Student: The site on this target, an ABM domain-containing protein from Gammaproteobacteria, mixes charged residues, mostly glutamates, with nonpolar ones on a largely helical surface. How does a nanobody cover the greasy parts without burying charges that have no partner?

The target sequence is: MSKVILQGHILVPDNDLETVTKALVVHKELTLEEPGCIVFRVSQSTLQPNRFEVYEEFTSREAFEAHQQRIKASEWGEISKNVTRHYQVTDVPTS

The starting nanobody is: QVQLVESGGGVVQPGRSLRLSCAASGFELSLYAMGWYRQAPGKQRELVASITGILGTPNYADSVKGRFTISRDNSKNTMYLQMNSLKPEDTAVYYCAKILYFGGRPPKAYWGQGTQVTVSS

The predicted pose of the binder on its target:
């Protein structure tokens, strides 16, 4: 089995910043309730308020893909449609 | 602490109306997907109506479309279900829910204690 790690950052347009920031709080809470979510970290840069650092871990590729399907259809997906994402996704063997 | 308190249930004749209320505490109701579910004796809990968090988009079960309206008052941190043209098949315990994950049956949620609605001639 391979753990999946997503890491990188997002850039939020200035006009969307307030709404996306509120939605991120909810998105984190919902993601941590998903089967197979191990870690979900998001933190706003103090020097670049439109930049958020992101780090996520999932128990499997299946759990990660289910997460991606949920967010595609979610309110988070609509609110964040203009966010640009700069991620690396890595499969890490656990055994 | 998340708390959900339902009120407004009762016994009514067919064709009448009821308004259910769900007072929320411990979280800002307007940020989360919320729902009304119902459970009749011997049946599984089923979705009646839901409303998305920030965008506030309602959704309804086919059996209640055009008769029931979900709404909320953000200043009171309260969600409502207006139930018009009630039928005997609407008889159930109605539950308010803060929905965390839709993928289960029932979904993963914080639930209220429920309020009984009985529609009988």
């Amino acid at each position: 089995m391979s753990k999946v790690i997503l890491q990188g950052h997002i850039l939020v347009p200035d006009n969307d910043l307030e709404t996306v920031t509120k939605a991120l709080v909810v998105h984190k809470e919902l993601t941590l309730e998903e089967p197979g979510c191990i870690v979900f970290r998001v933190s706003q840069s103090t020097l670049q308020p439109n930049r958020f650092e992101v780090y996520e871990e999932f128990t499997s590729r299946e759990a990660f893909e289910a997460h991606q399907q949920r967010i595609k259809a979610s309110e988070w997906g609509e609110i964040s449609k203009n966010v640009t994402r700069h991620y690396q996704v890595t499969d890490v063997p656990t055994s | 602490q998340v708390q959900l308190v339902e009120s407004g249930g009762g016994v009514v004749q067919p064709g009448r109306s009821l308004r259910l209320s769900c007072a929320a505490s411990g979280f800002e109701l307007s940020l989360y997907a919320m729902g009304w579910y119902r459970q009749a004796p011997g049946k599984q809990r089923e979705l009646v109506a839901s409303i998305t968090g920030i965008l506030g988009t309602p959704n309804y079960a086919d059996s209640v479309k055009g008769r029931f309206t979900i709404s909320r008052d953000n200043s009171k941190n309260t969600m409502y279900l207006q139930m018009n043209s009630l039928k005997p098949e609407d008889t159930a315990v109605y539950y308010c829910a803060k929905i965390l994950y839709f993928g289960g049956r029932p979904p993963k949620a914080y639930w209220g204690q429920g309020t009984q609605v009985t529609v009988s001639s």

Tutor: All structures and binding outcomes here are computed predictions, not measurements. Numbering runs sequentially along each chain, not by an antibody scheme. At the start, the binder's CDR1 loop meets target Val26 and Glu29, CDR2 sits around target Glu75 and Ile79, and CDR3 forms salt bridges with target Glu29 and Glu33. Mutations go into the best binder so far, the working design.

Student: What happens with serine in place of Tyr32 and asparagine in place of Gly56?

Tutor: Predicted affinity falls sharply. Binder Tyr32 rests against target Val26 and Glu29 and hydrogen-bonds to the latter, while binder Gly56 only grazes target Glu75. The new design has no reliable pose. Serine is probably too short to replace the ring, though either mutation could be responsible.

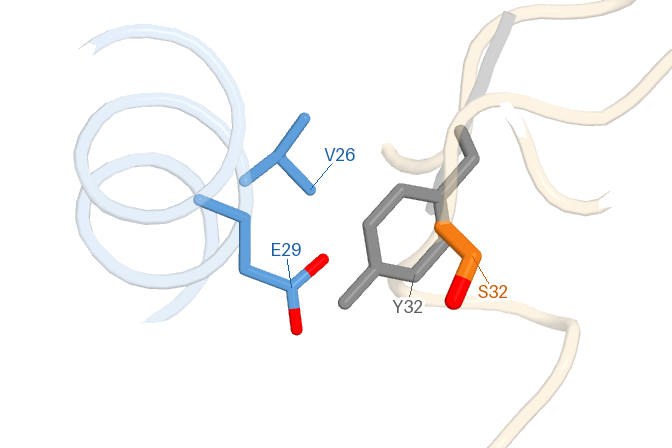
Serine in place of Tyr32 near target Val26 and Glu29, with the old side chain gray, the new one orange and target residues blue. Each close-up shows one of several predicted models, with close polar atoms joined by dashes; the description keeps to bonds found in a majority of the models.

Student: And histidine in place of Gly53?

Tutor: There is a large fall in predicted affinity. This CDR2 glycine just brushes target Glu75, and with histidine the binder cannot be placed confidently. I infer that there is little room for a ring.

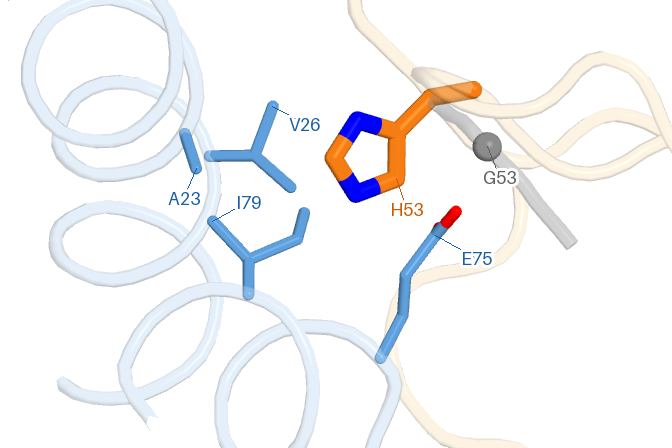
Histidine in place of Gly53, with target Ala23, Val26, Glu75 and Ile79.

Student: What about aspartate in place of Glu28 with serine in place of Pro106?

Tutor: Predicted affinity hardly moves. Neither position, in CDR1 and CDR3 respectively, keeps hold of the target before or after. The starting nanobody remains the working design.

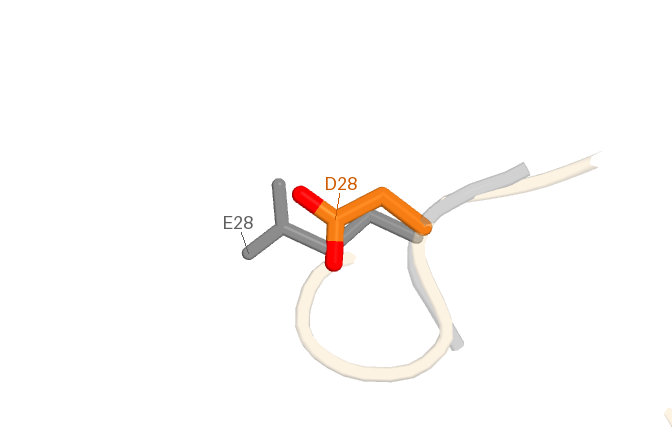
Aspartate in place of Glu28, with no target residue near enough to draw.

Student: Threonine in place of Ile99 and arginine in place of Leu100?

Tutor: Predicted affinity stays about level, so neither is kept. In CDR3, position 99 loses its faint touch on target Leu30, and arginine only skims target Glu33, where leucine packs. The salt bridge from binder Lys98 to target Glu29 also goes. The contacts don't explain why these losses cost so little.

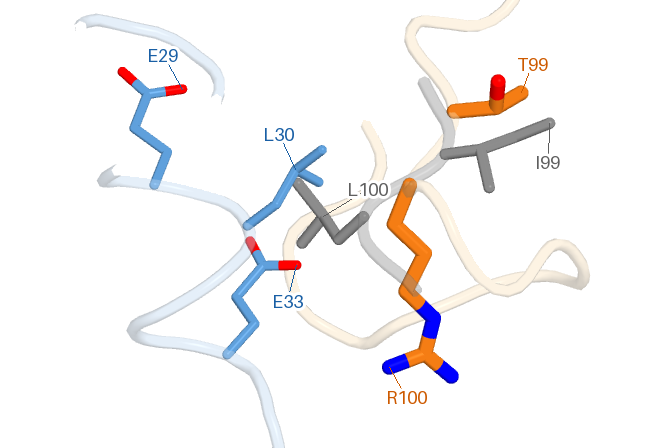
Arginine in place of Leu100 and threonine in place of Ile99, with target Glu29, Leu30 and Glu33.

Student: How does tyrosine in place of Leu55 fare?

Tutor: It leaves predicted affinity much the same and is not adopted. Like leucine, it lies against target Glu75, Glu78 and Ile79, with a backbone hydrogen bond to that Glu75. A ring evidently fits, although binder Ile54 loses contact with target Lys22, and binder Tyr101 with target Arg70.

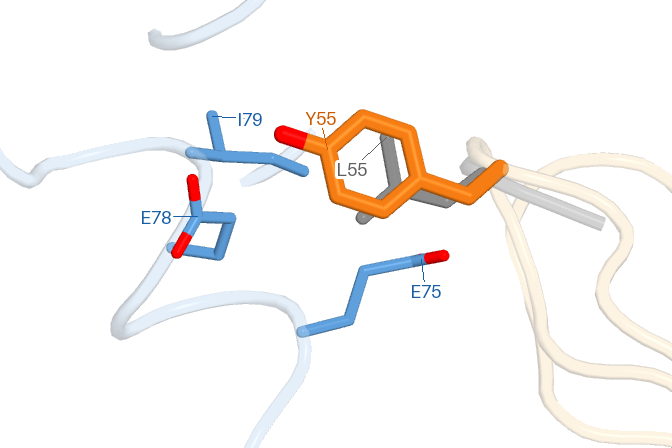
Tyrosine in place of Leu55, with target Glu75, Glu78 and Ile79.

Student: And next door, asparagine in place of Ile54?

Tutor: Predicted affinity falls steeply. Isoleucine nestles against target Lys22, Ala23 and Ile79 while its backbone bonds to target Glu75. Asparagine yields no trustworthy pose, plausibly because a polar amide suits this largely hydrocarbon patch poorly.

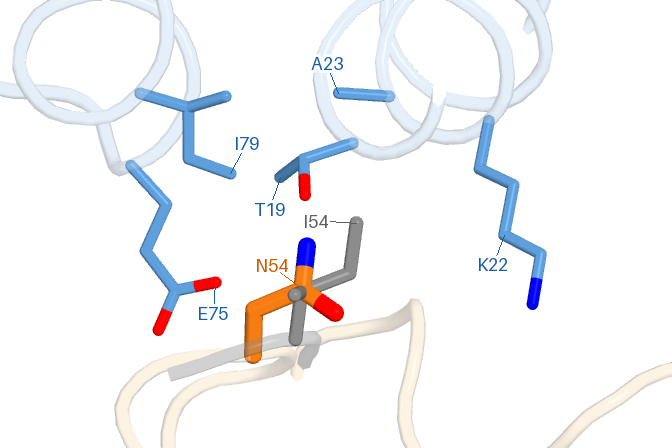
Asparagine in place of Ile54, with target Thr19, Lys22, Ala23, Glu75 and Ile79.

Student: What of asparagine in place of Leu55 plus lysine in place of Leu100?

Tutor: Predicted affinity falls, and the pose becomes uncertain. The first leucine covers target Glu75, Glu78 and Ile79, the second target Glu33. Polar replacements may weaken that packing, but their effects can't be separated.

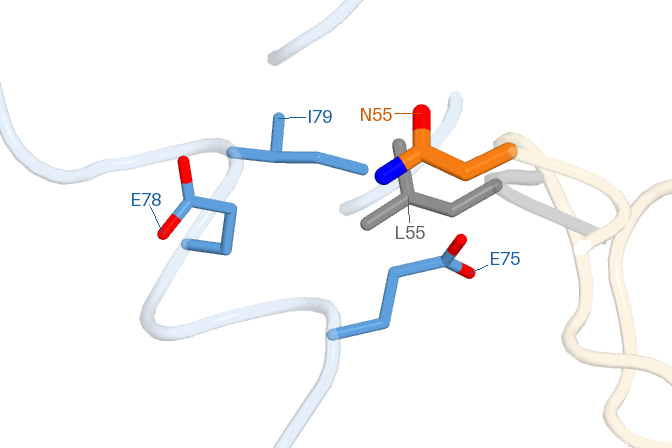
Asparagine in place of Leu55, with target Glu75, Glu78 and Ile79.

Student: Methionine in place of Ile54, together with asparagine in place of Arg105?

Tutor: Predicted affinity rises, and both mutations enter the working design. Methionine keeps the contacts with target Lys22, Ala23 and Ile79 and the backbone bond to target Glu75. Binder position 105 has no lasting contact either way. A longer, flexible nonpolar chain may fit the patch better, though it isn't tested alone.

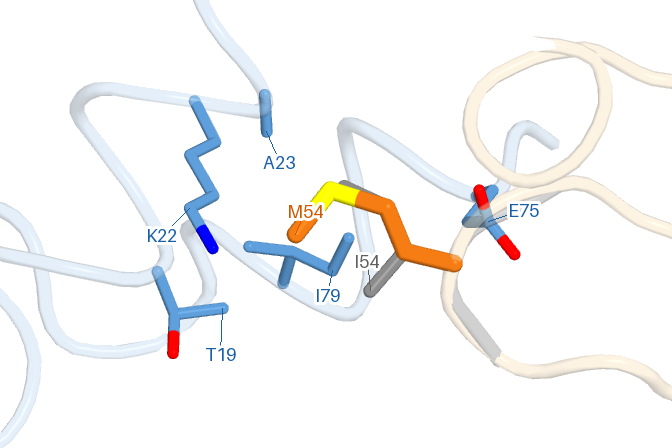
Methionine in place of Ile54, with target Thr19, Lys22, Ala23, Glu75 and Ile79.

Student: Then valine in place of Met54?

Tutor: That brings a large fall in predicted affinity, with no dependable pose. Valine is nonpolar too, but perhaps too short to span target Lys22, Ala23 and Ile79 as methionine and isoleucine do.

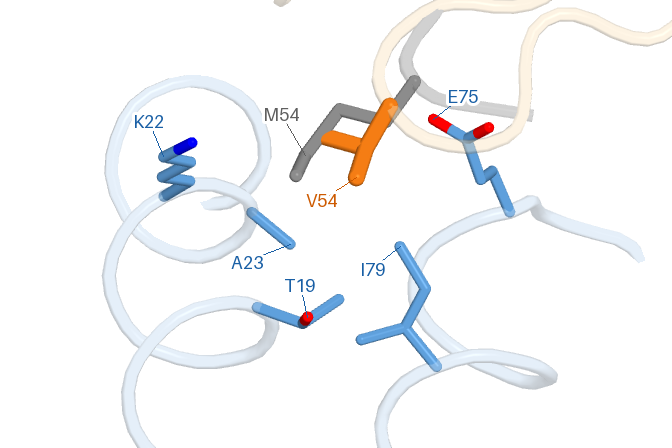
Valine in place of Met54, with target Thr19, Lys22, Ala23, Glu75 and Ile79.

Student: What comes of phenylalanine in place of Leu31 and arginine in place of Leu100?

Tutor: Predicted affinity falls. In CDR1, leucine sits against target Val26, which phenylalanine scarcely touches. Arginine keeps the packing on target Glu33 and adds a salt bridge to it, but binder Lys98 loses its bridge to target Glu29. One ion pair may simply be traded for another.

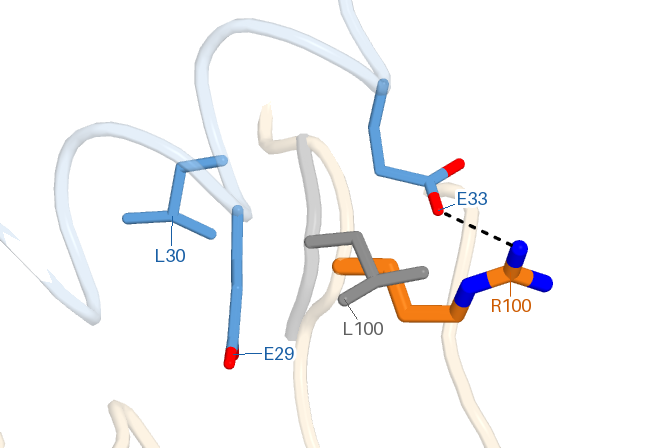
Arginine in place of Leu100, with target Glu29, Leu30 and Glu33.

Student: Phenylalanine in place of Tyr32, with glutamine in place of Lys98?

Tutor: Predicted affinity falls a long way, and no clear pose emerges. The pair removes both the hydroxyl and the positive charge that engage target Glu29, which probably leaves its carboxylate short of partners.

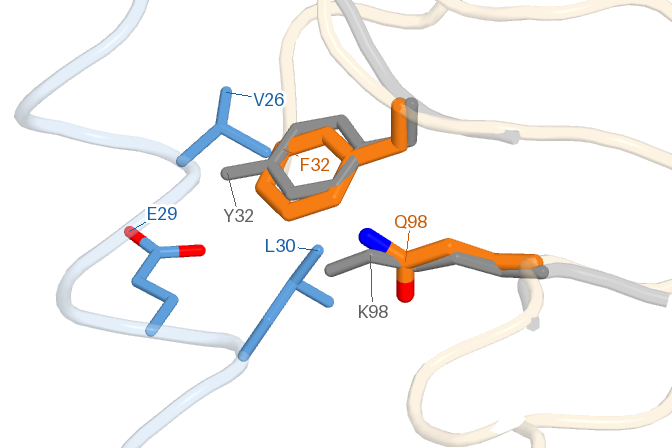
Phenylalanine in place of Tyr32 and glutamine in place of Lys98, with target Val26, Glu29 and Leu30.

Student: How about glycine in place of Met54 and histidine in place of Lys108?

Tutor: The fall in predicted affinity is large, and the pose is unresolved. Glycine has no side chain to offer target Lys22, Ala23 and Ile79. Histidine, mostly neutral, is unlikely to reproduce lysine's salt bridge with target Glu33. Either loss could matter.

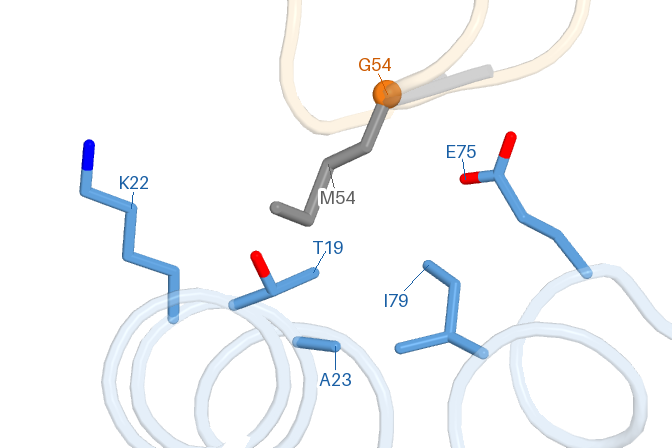
Glycine in place of Met54, laid onto the earlier design's pose, with target Thr19, Lys22, Ala23, Glu75 and Ile79.

Student: And arginine in place of Tyr32 alongside threonine in place of Tyr101?

Tutor: Predicted affinity falls heavily, leaving no credible pose. One tyrosine lies on target Val26 and Glu29, the other on target Glu34, Pro35 and Arg70. An added positive charge apparently cannot make up for losing both rings.

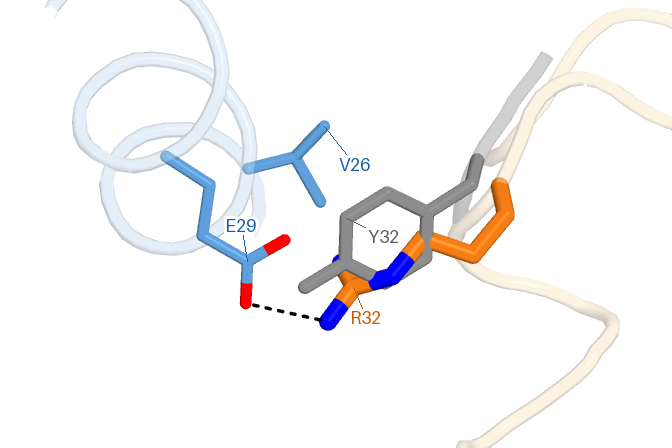
Arginine in place of Tyr32, with target Val26 and Glu29.

Student: Histidine in place of Gly53, paired with alanine in place of Leu100?

Tutor: Again predicted affinity falls sharply, without a settled pose. In the working design, the glycine's backbone hydrogen-bonds to target Glu75 and the leucine leans on target Glu33. Histidine alone does similar harm in the starting nanobody, so it may suffice here.

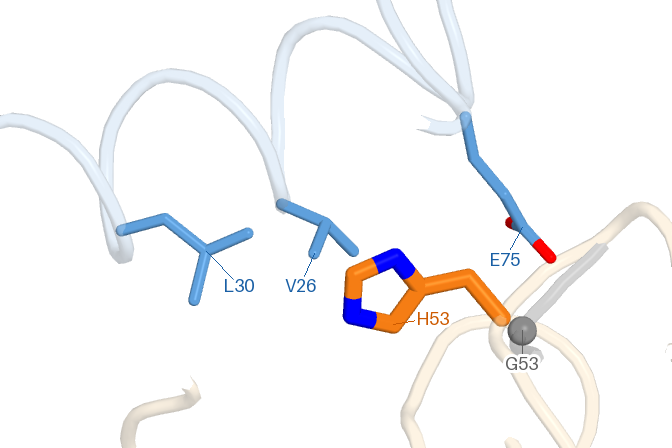
Histidine in place of Gly53, with target Val26, Leu30 and Glu75.

Student: What about serine in place of Thr52 and phenylalanine in place of Leu55?

Tutor: Predicted affinity rises, making this the working design. Serine preserves the hydrogen bond to target Glu75. Phenylalanine keeps the backbone bond there and the packing on target Glu75 and Glu78, and reaches target Ile79, which leucine no longer covers in the preceding working design. Meanwhile binder Met54 leaves target Lys22, and binder Lys108 swaps its salt bridge with target Glu33 for a bond to that residue's backbone. The broader ring may help, but serine could contribute.

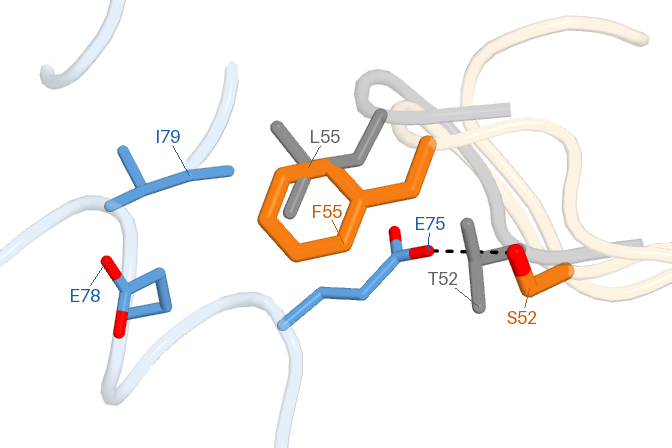
Phenylalanine in place of Leu55 and serine in place of Thr52, with target Glu75, Glu78 and Ile79.

Student: Aspartate in place of Glu28, with leucine in place of Phe55?

Tutor: Here predicted affinity falls, so phenylalanine stays. Leucine touches the same target residues, and contacts even appear elsewhere, from binder Gly53, Met54 and Lys108 to target Glu75, Thr19 and Glu33 respectively. These don't explain the fall. Since binder position 28 remains out of contact, losing the ring is the likelier cause.

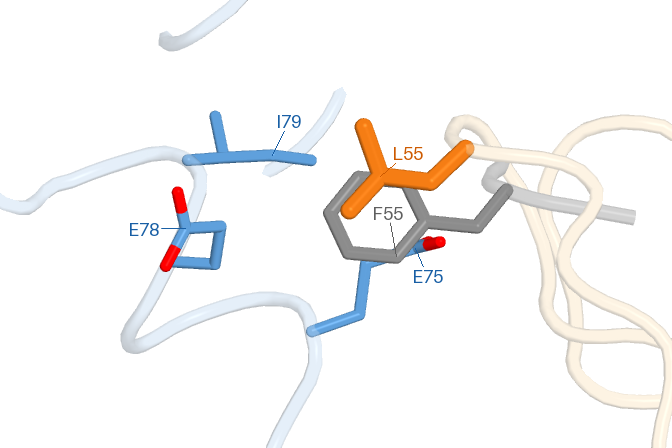
Leucine in place of Phe55, with target Glu75, Glu78 and Ile79.

Student: And valine in place of Ala109?

Tutor: Predicted affinity rises greatly, and valine is kept. Neither residue makes steady contact with the target, yet the interface shifts. Binder Leu31 and Met54 gain packing on target Lys22, and binder Phe102 on target Glu33. Binder Tyr101 leaves target Glu34 and Pro35, and binder Lys108 loses its bond to the backbone of target Glu33. Valine may act indirectly, by reshaping CDR3.

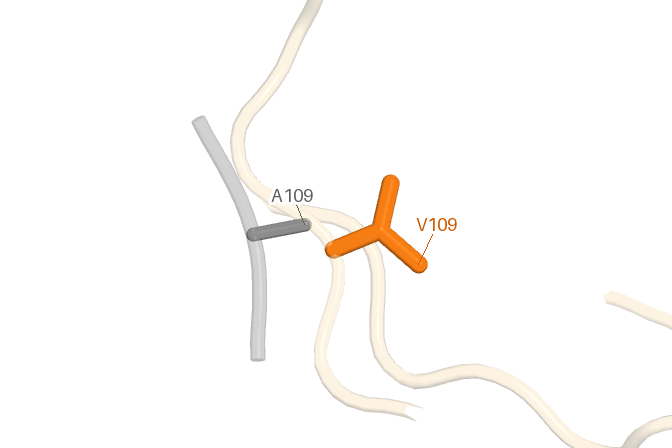
Valine in place of Ala109, with no target residue near enough to draw.

Student: Which design is best overall?

Tutor: That one, carrying Ser52, Met54, Phe55, Asn105 and Val109. Its predicted affinity is far above the start, and its interface is modelled with confidence.

Its sequence is: QVQLVESGGGVVQPGRSLRLSCAASGFELSLYAMGWYRQAPGKQRELVASISGMFGTPNYADSVKGRFTISRDNSKNTMYLQMNSLKPEDTAVYYCAKILYFGGNPPKVYWGQGTQVTVSS

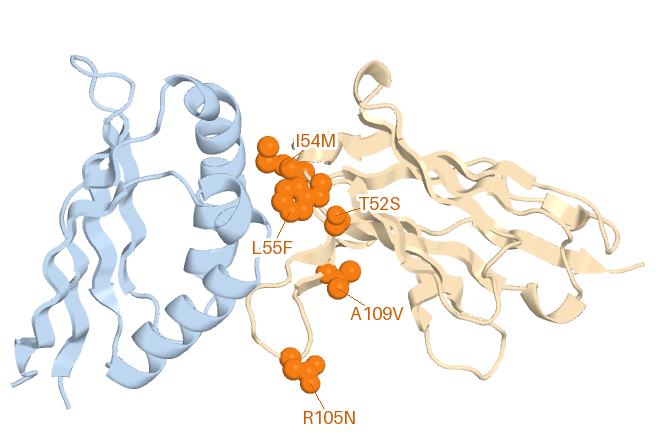
The whole final complex, target pale blue and binder pale orange, with side chains that differ from the start as orange spheres.

Student: So what does this target want from a binder?

Tutor: The predictions favor partners for its glutamates, surrounded by nonpolar packing. Binder Tyr32 and Lys98 supply a hydroxyl and a charge to target Glu29, and binder Lys108 pairs with target Glu33. A small hydroxyl residue at binder position 52 joins the CDR2 backbone in holding target Glu75.

For packing, they favor a long nonpolar chain at binder position 54 and phenylalanine at 55, both against target Ile79. Binder Leu31 covers target Lys22 and Val26, while binder Leu100 and Phe102 cover target Leu30, the latter extending to target Pro35 and bonding through its backbone to target Arg70. Valine at binder position 109 helps without steady contact.

On the binder, they disfavor bulk at Gly53, short or polar residues at 54 and, judging from paired mutations, replacing Tyr32 or Lys98. Despite the acidic site, no design with a positive charge at position 100 raises predicted affinity.